# Fitting a minibinder to a DUF1415 protein, side chain by side chain

The chemical problem at this site is a mixed surface. Greasy helix side chains lie close to acidic residues and exposed backbone, so a binder has to cover hydrocarbon without stranding polar groups away from water. The target is a DUF1415 domain-containing protein from Cellvibrionaceae, and the binder has 63 residues.

Target: MGEVNQAALKEQALLATQAWFERVVLGLNLCPYAHQPAKSGSIRFCTFFESDEESLFECLARELELLANSAAGELETTLIVLPVGFEDFFFYLSMLEAVDNWLAKNGWEGLFQVASFHPNYQFDGSSADDRGNLTNRSPYPILHLLREESLTKIVDSGADTAAVPERNIARITGLTDAEVGELFPYIHQKPL

Starting binder: SLEEIIERLRKRALEKALKRFGIESSDDYEVEYSFIANFIIVKVRKDGKLYRYVYNINRDRAR

A model of the two together, with the target as the first chain:
Amino acid sequence: MGEVNQAALKEQALLATQAWFERVVLGLNLCPYAHQPAKSGSIRFCTFFESDEESLFECLARELELLANSAAGELETTLIVLPVGFEDFFFYLSMLEAVDNWLAKNGWEGLFQVASFHPNYQFDGSSADDRGNLTNRSPYPILHLLREESLTKIVDSGADTAAVPERNIARITGLTDAEVGELFPYIHQKPL
Amino acid sequence: SLEEIIERLRKRALEKALKRFGIESSDDYEVEYSFIANFIIVKVRKDGKLYRYVYNINRDRAR
Repeated sequence: MGEVNQAALKEQALLATQAWFERVVLGLNLCPYAHQPAKSGSIRFCTFFESDEESLFECLARELELLANSAAGELETTLIVLPVGFEDFFFYLSMLEAVDNWLAKNGWEGLFQVASFHPNYQFDGSSADDRGNLTNRSPYPILHLLREESLTKIVDSGADTAAVPERNIARITGLTDAEVGELFPYIHQKPL
Repeated sequence: SLEEIIERLRKRALEKALKRFGIESSDDYEVEYSFIANFIIVKVRKDGKLYRYVYNINRDRAR
């Protein structure tokens, strides 16, 4: 990708991801974790354009160091948007396994978790066109860096997180086709 | 159904948590689940002690 095309794609990917975060994640209340960082303005969105594992781990190291060296109120969480190279969902899943192994090997286990979103997300055992899969479908593949301590705080706060997936699926499947088209414009319909 | 899939994920997360902490499925314990992103946080309380396990729902899907 040329530098000019990459700059345009970077801008497009960040804008689309921020819109998705605001309209879908927050707007439909899909993630209990997301509301506090959004309220405090402590969410970082960035992009990764390489596709090789070594470059990915270098990016992860930089972003995790930034999180570790920042107060949670200043920088709570980071979404690394992957506009190129991870379009295949199962290749993306294999990359996630490598990331988990890397976190353990490099001393990040227990401090940070890496959550996932993908345009073709599919719950294991579901059909690809099950509308419930939209709960996890983003405009681009994402590595979402979360602080373990923040997850623990939400769990210990007494917030009702036990039925989140059932609530999210019901919320998504209750949308009209028009609403799905408005909120998920990046999801391609299959040809007839 | 997706409801059946979610229930299987709860059961798998609990199985992993109990194994990690050496707790038998027949033991007397209480369990709570929390879902955040693609994680199930399993809290197990046994004999006044709290155990916490973070299960990644995508873990068993990679090659």

All structures and outcomes here are computed from models of the interface, and none is measured. Each mutant is built on the best design so far and compared with it. Mutations are always in the binder.

## Y33P and R52K

Binder Y33, in the first strand, only grazes target T161 and A162, while R52, in the third, forms a salt bridge with target D156. Set against the starting design, this variant is predicted to be a far weaker binder.

It has no reliable modelled pose. Proline removes a backbone NH and may disrupt the strand, and lysine has less reach than arginine, but either could be responsible.

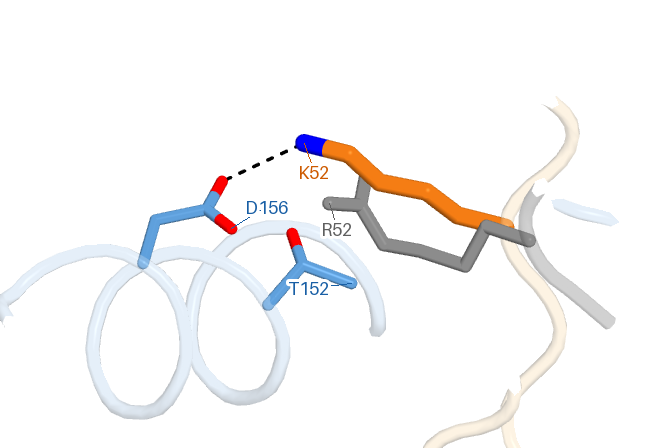
R52K near target T152 and D156, with the old side chain gray, the new one orange and target residues blue. Here and below, any dashes link polar atoms that lie close in one sampled model; a bond that most other predictions lack is treated as absent in the text.

## N38F and K43V

The binder's loop residue N38 rests on target A115 and hydrogen-bonds to S116. K43, in the second strand, lies against target V155 and pairs with D156. The mutant likely loses on predicted binding.

The pose shifts, F38 settles against target F117 and N136, and V43 makes no lasting contact. The added hydrophobic surface apparently fails to repay the lost polar interactions.

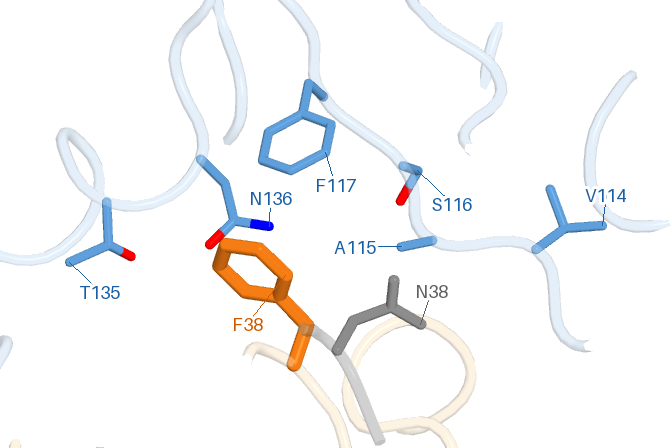
N38F with target V114 to F117, T135 and N136.

## F35L and F39L

Binder F35, in the first strand, makes a backbone hydrogen bond with target T161 and covers A162 and P165. F39, in the second, spans target Q113, V114 and A115. Predicted binding goes down.

L35 keeps the hydrogen bond and target P165, while L39 retains only Q113. Smaller side chains plausibly cover too little, though the pair does not reveal which matters.

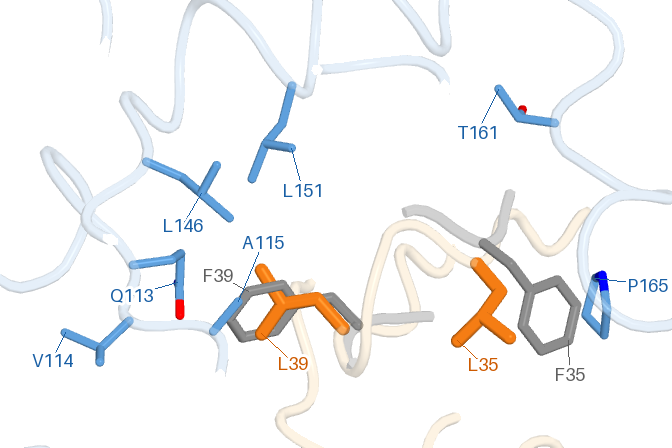
F35L and F39L with target Q113 to A115, L146, L151, T161 and P165.

## I6Y and K43P

I6, on the binder's first helix, touches target P165, and K43 holds its salt bridge to target D156. This variant is a weaker binder in the model.

In a shifted pose, Y6 adds target I169 and a hydrogen bond to N168, but P43 has no steady partner. The lost bridge or a proline-distorted strand may outweigh those gains.

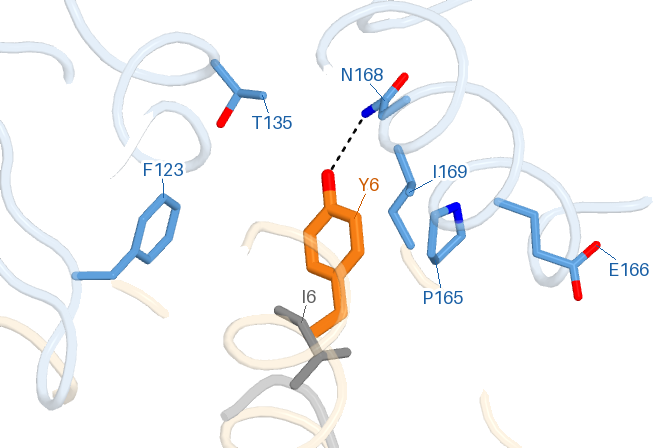
I6Y with target F123, T135, P165, E166, N168 and I169.

## K16R and I57L

K16, on the binder's first helix, has no stable target contact, and I57, on the second, brushes target Y121 and F123. Against the best design so far, the pair is expected to lose on binding.

Both replacements behave much like the originals, and binder F35 slips off target A162. The contacts offer little explanation.

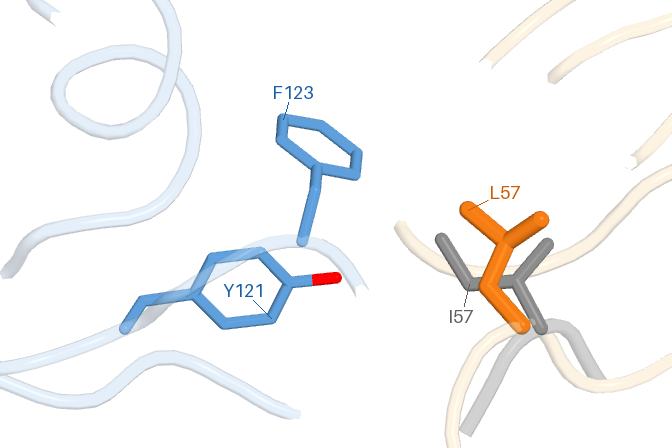
I57L beside target Y121 and F123.

## N58A and R63N

N58, on the binder's second helix, leans on target L93 and hydrogen-bonds to S116 and Y121. The terminal R63 skims target E97. Computed binding falls.

A58 makes only glancing contacts and N63 none that persist. Binder N38 also loses a hydrogen bond to target S116, so removing the amide may unsettle a small polar network.

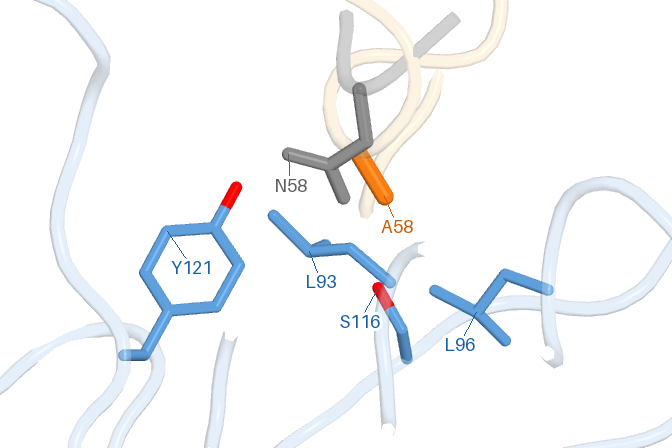
N58A with target L93, L96, S116 and Y121.

## F35Y and I41A

Binder F35 sits over target A162 and P165, and I41, in the second strand, meets target V155. The variant is predicted to bind far more weakly.

The model cannot place it with confidence. The tyrosine hydroxyl may be awkward to accommodate, or alanine may leave a gap beside target V155.

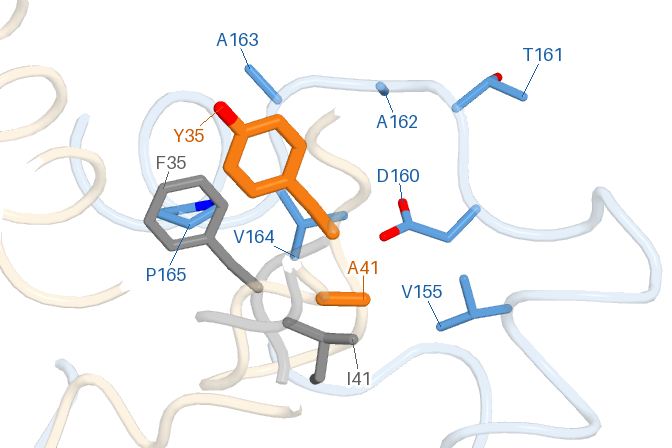
F35Y and I41A with target V155 and D160 to P165.

## R8M and R10E

On the binder's first helix, R8 lightly touches target D124, while R10 pairs with target E166 and hydrogen-bonds to the backbone of A162. The mutant likely ties on predicted binding.

Neither new residue holds a contact, and the pose shifts. Binder I36 gains target V155, and F39 and I41 gain target L151. This hydrophobic packing may offset the helix's losses. The starting design remains the best so far.

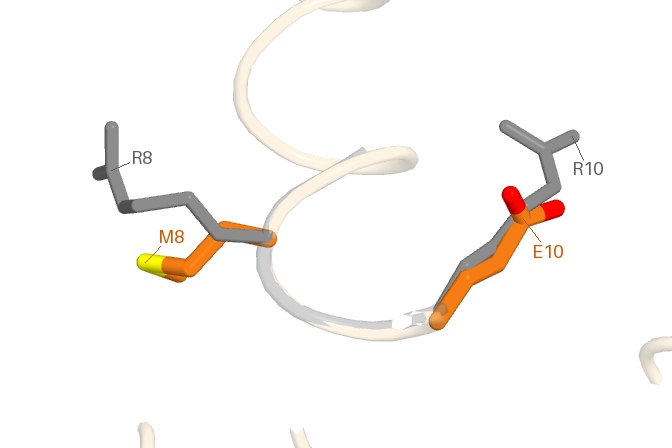
R10E and R8M, with the old binder laid onto the new pose and no target residue close enough to draw.

## L2M and I40L

L2, at the start of the binder's first helix, nestles among target F123, D130, G132 and I169. I40, in the second strand, has no steady target contact. Predicted binding goes up.

M2 keeps the same neighbors, and L40 still makes no lasting contact. Elsewhere, binder R8 gains a hydrogen bond to the backbone of target D124, N38 trades target S116 for N136, and F39 reaches target L151. Flexible methionine or altered packing within the binder could allow this adjustment. Both mutations are carried forward in the new best design so far.

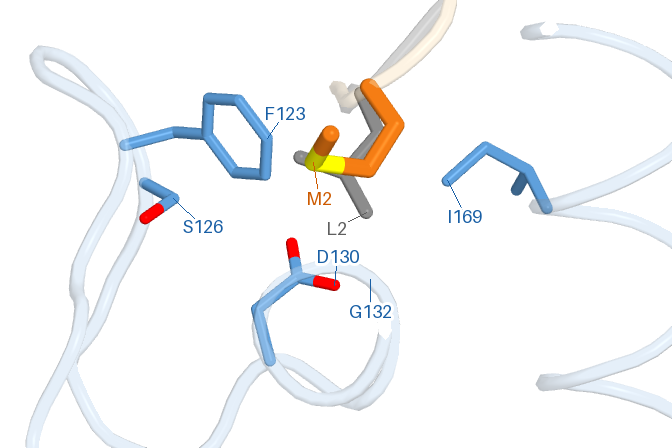
L2M with target F123, S126, D130, G132 and I169.

## V54N and D60R

V54, in the binder's third strand, grazes target Q113 and E148, and D60, on the second helix, grazes target D124. Set against the L2M/I40L design, this variant is a far weaker binder in the model.

N54 hydrogen-bonds to target E148, and R60 reaches target F90, L93 and D124. However, binder N58 leaves target A115 and S116, and R61 loses its bond to the backbone of target Q122. The new contacts may come at the cost of the second helix's seating.

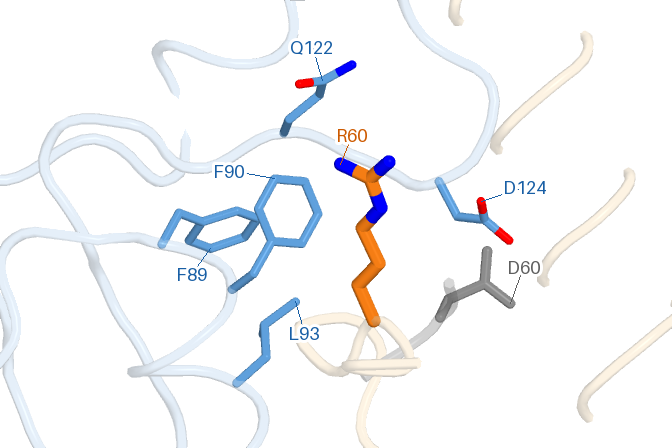
D60R with target F89, F90, L93, Q122 and D124, the old binder laid onto the new pose.

## I57L and R59K

Both sit on the binder's second helix. I57 is marginal to the interface, but R59 lies along target L96, forms a salt bridge with D100 and hydrogen-bonds to the backbone of V114. The mutant is predicted to lose heavily on binding.

L57 has no steady contact, and K59 merely touches target D100. Arginine's broad guanidinium can serve an acid and a carbonyl together, which lysine does less readily. That is a plausible cause, but I57L also appeared in an earlier losing pair.

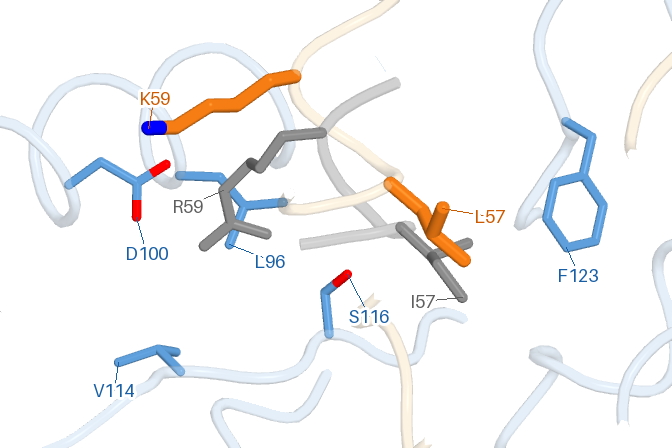
R59K and I57L with target L96, D100, V114, S116 and F123.

## R8E and N56S

Binder R8 now hydrogen-bonds to the backbone of target D124, and N56, in the third strand, to that of target V114. Computed binding drops sharply.

E8 loses contact, and S56 only skims target Q113 and V114. Serine is probably too short for the bond, and glutamate may be repelled by target D124.

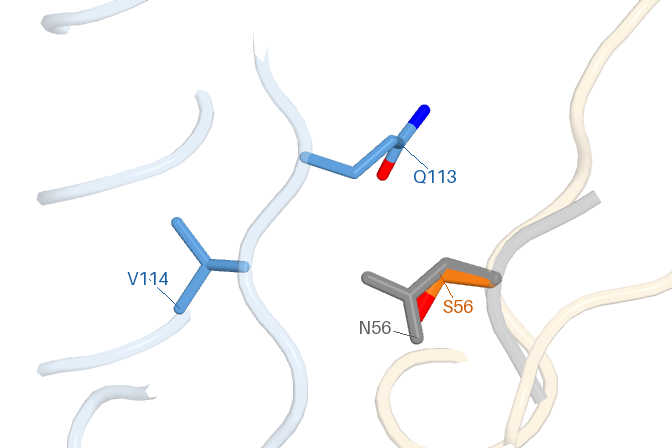
N56S beside target Q113 and V114.

## F35N and I36V

Binder F35 covers target A162 and P165, and its neighbor I36 fits against target Y33, L151 and I154. This variant is expected to be a much weaker binder.

N35 retains a hydrogen bond to target T161 but loses the packing, and V36 exchanges target Y33 for T161. A polar amide and a shorter branch probably cover this nonpolar patch poorly.

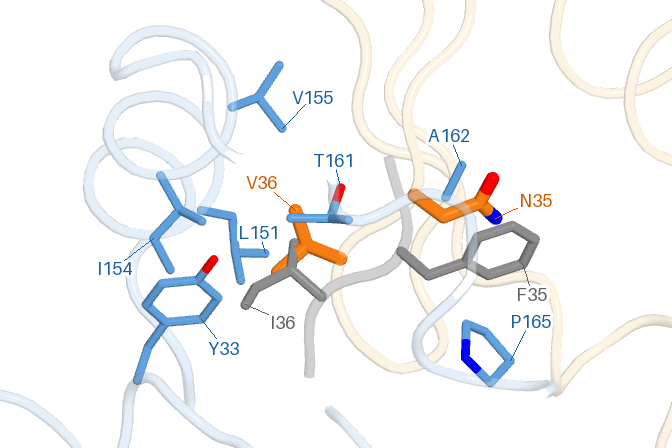
I36V and F35N with target Y33, L151, I154, V155, T161, A162 and P165.

## F39S and K43H

Binder F39 now contacts target Q113, A115, L146 and L151, while K43 still meets target V155 and D156. The mutant likely loses by a wide margin on predicted binding.

No trustworthy pose emerges. Serine cannot fill the ring's space, and histidine, shorter and mostly neutral, is a poor substitute in a salt bridge. Both may contribute.

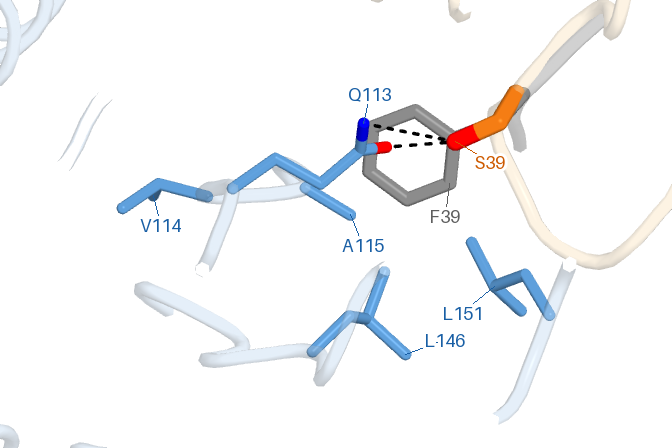
F39S with target Q113 to A115, L146 and L151.

## A13G and F35L

A13, on the binder's first helix, has no stable target contact. F35 has its backbone bond to target T161 and its ring against A162 and P165. Predicted binding rises over the best design so far.

G13 stays out of contact, and L35 keeps only target P165. The pose shifts: binder M2 leaves target F123, G132 and I169, while R20 gains a salt bridge to target E109, I41 reaches target T152, and the V54 backbone bonds to target Q113. The smaller residues may let the binder reseat. F35L lost when paired with F39L, so its value may depend on context. Both mutations are kept.

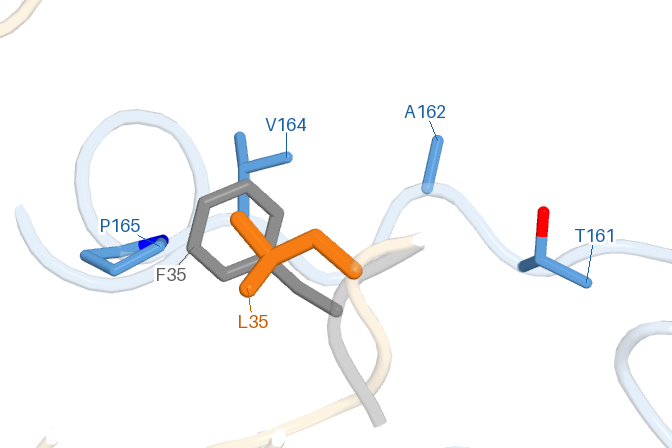
F35L with target T161, A162, V164 and P165.

## What this target wants from a binder

The best design overall carries L2M, A13G, F35L and I40L. It has a confidently modelled interface and is predicted to bind far better than the start.

Final binder: SMEEIIERLRKRGLEKALKRFGIESSDDYEVEYSLIANFLIVKVRKDGKLYRYVYNINRDRAR

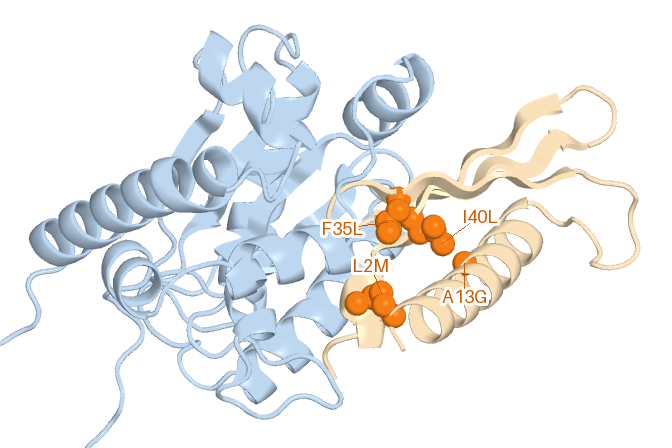
The final complex, with the target pale blue, the binder pale orange and side chains that differ from the start as orange spheres.

The predictions favor a hydrophobic center on the binder's strands: I36 and I41 against the target helix bearing L151 and V155, a large ring at 39 across target A115, L146 and L151, and leucine or phenylalanine at 35 over target P165.

Around that center, they favor long, basic binder side chains facing target acids: K43 and R52 at D156, R59 at D100 and R20 at E109. Binder V54, N56 and R59 bond to the target's Q113 and V114, while the tail from R61 to R63 engages target Y121, F123 and D124. The first helix's contacts appear more negotiable.

The predictions argue against strand prolines, small or polar residues in the hydrophobic center, loss of the charge at binder 43, and shorter hydrogen-bond donors at 56, 58 or 59. Since every mutation came with a partner, these preferences remain inferences.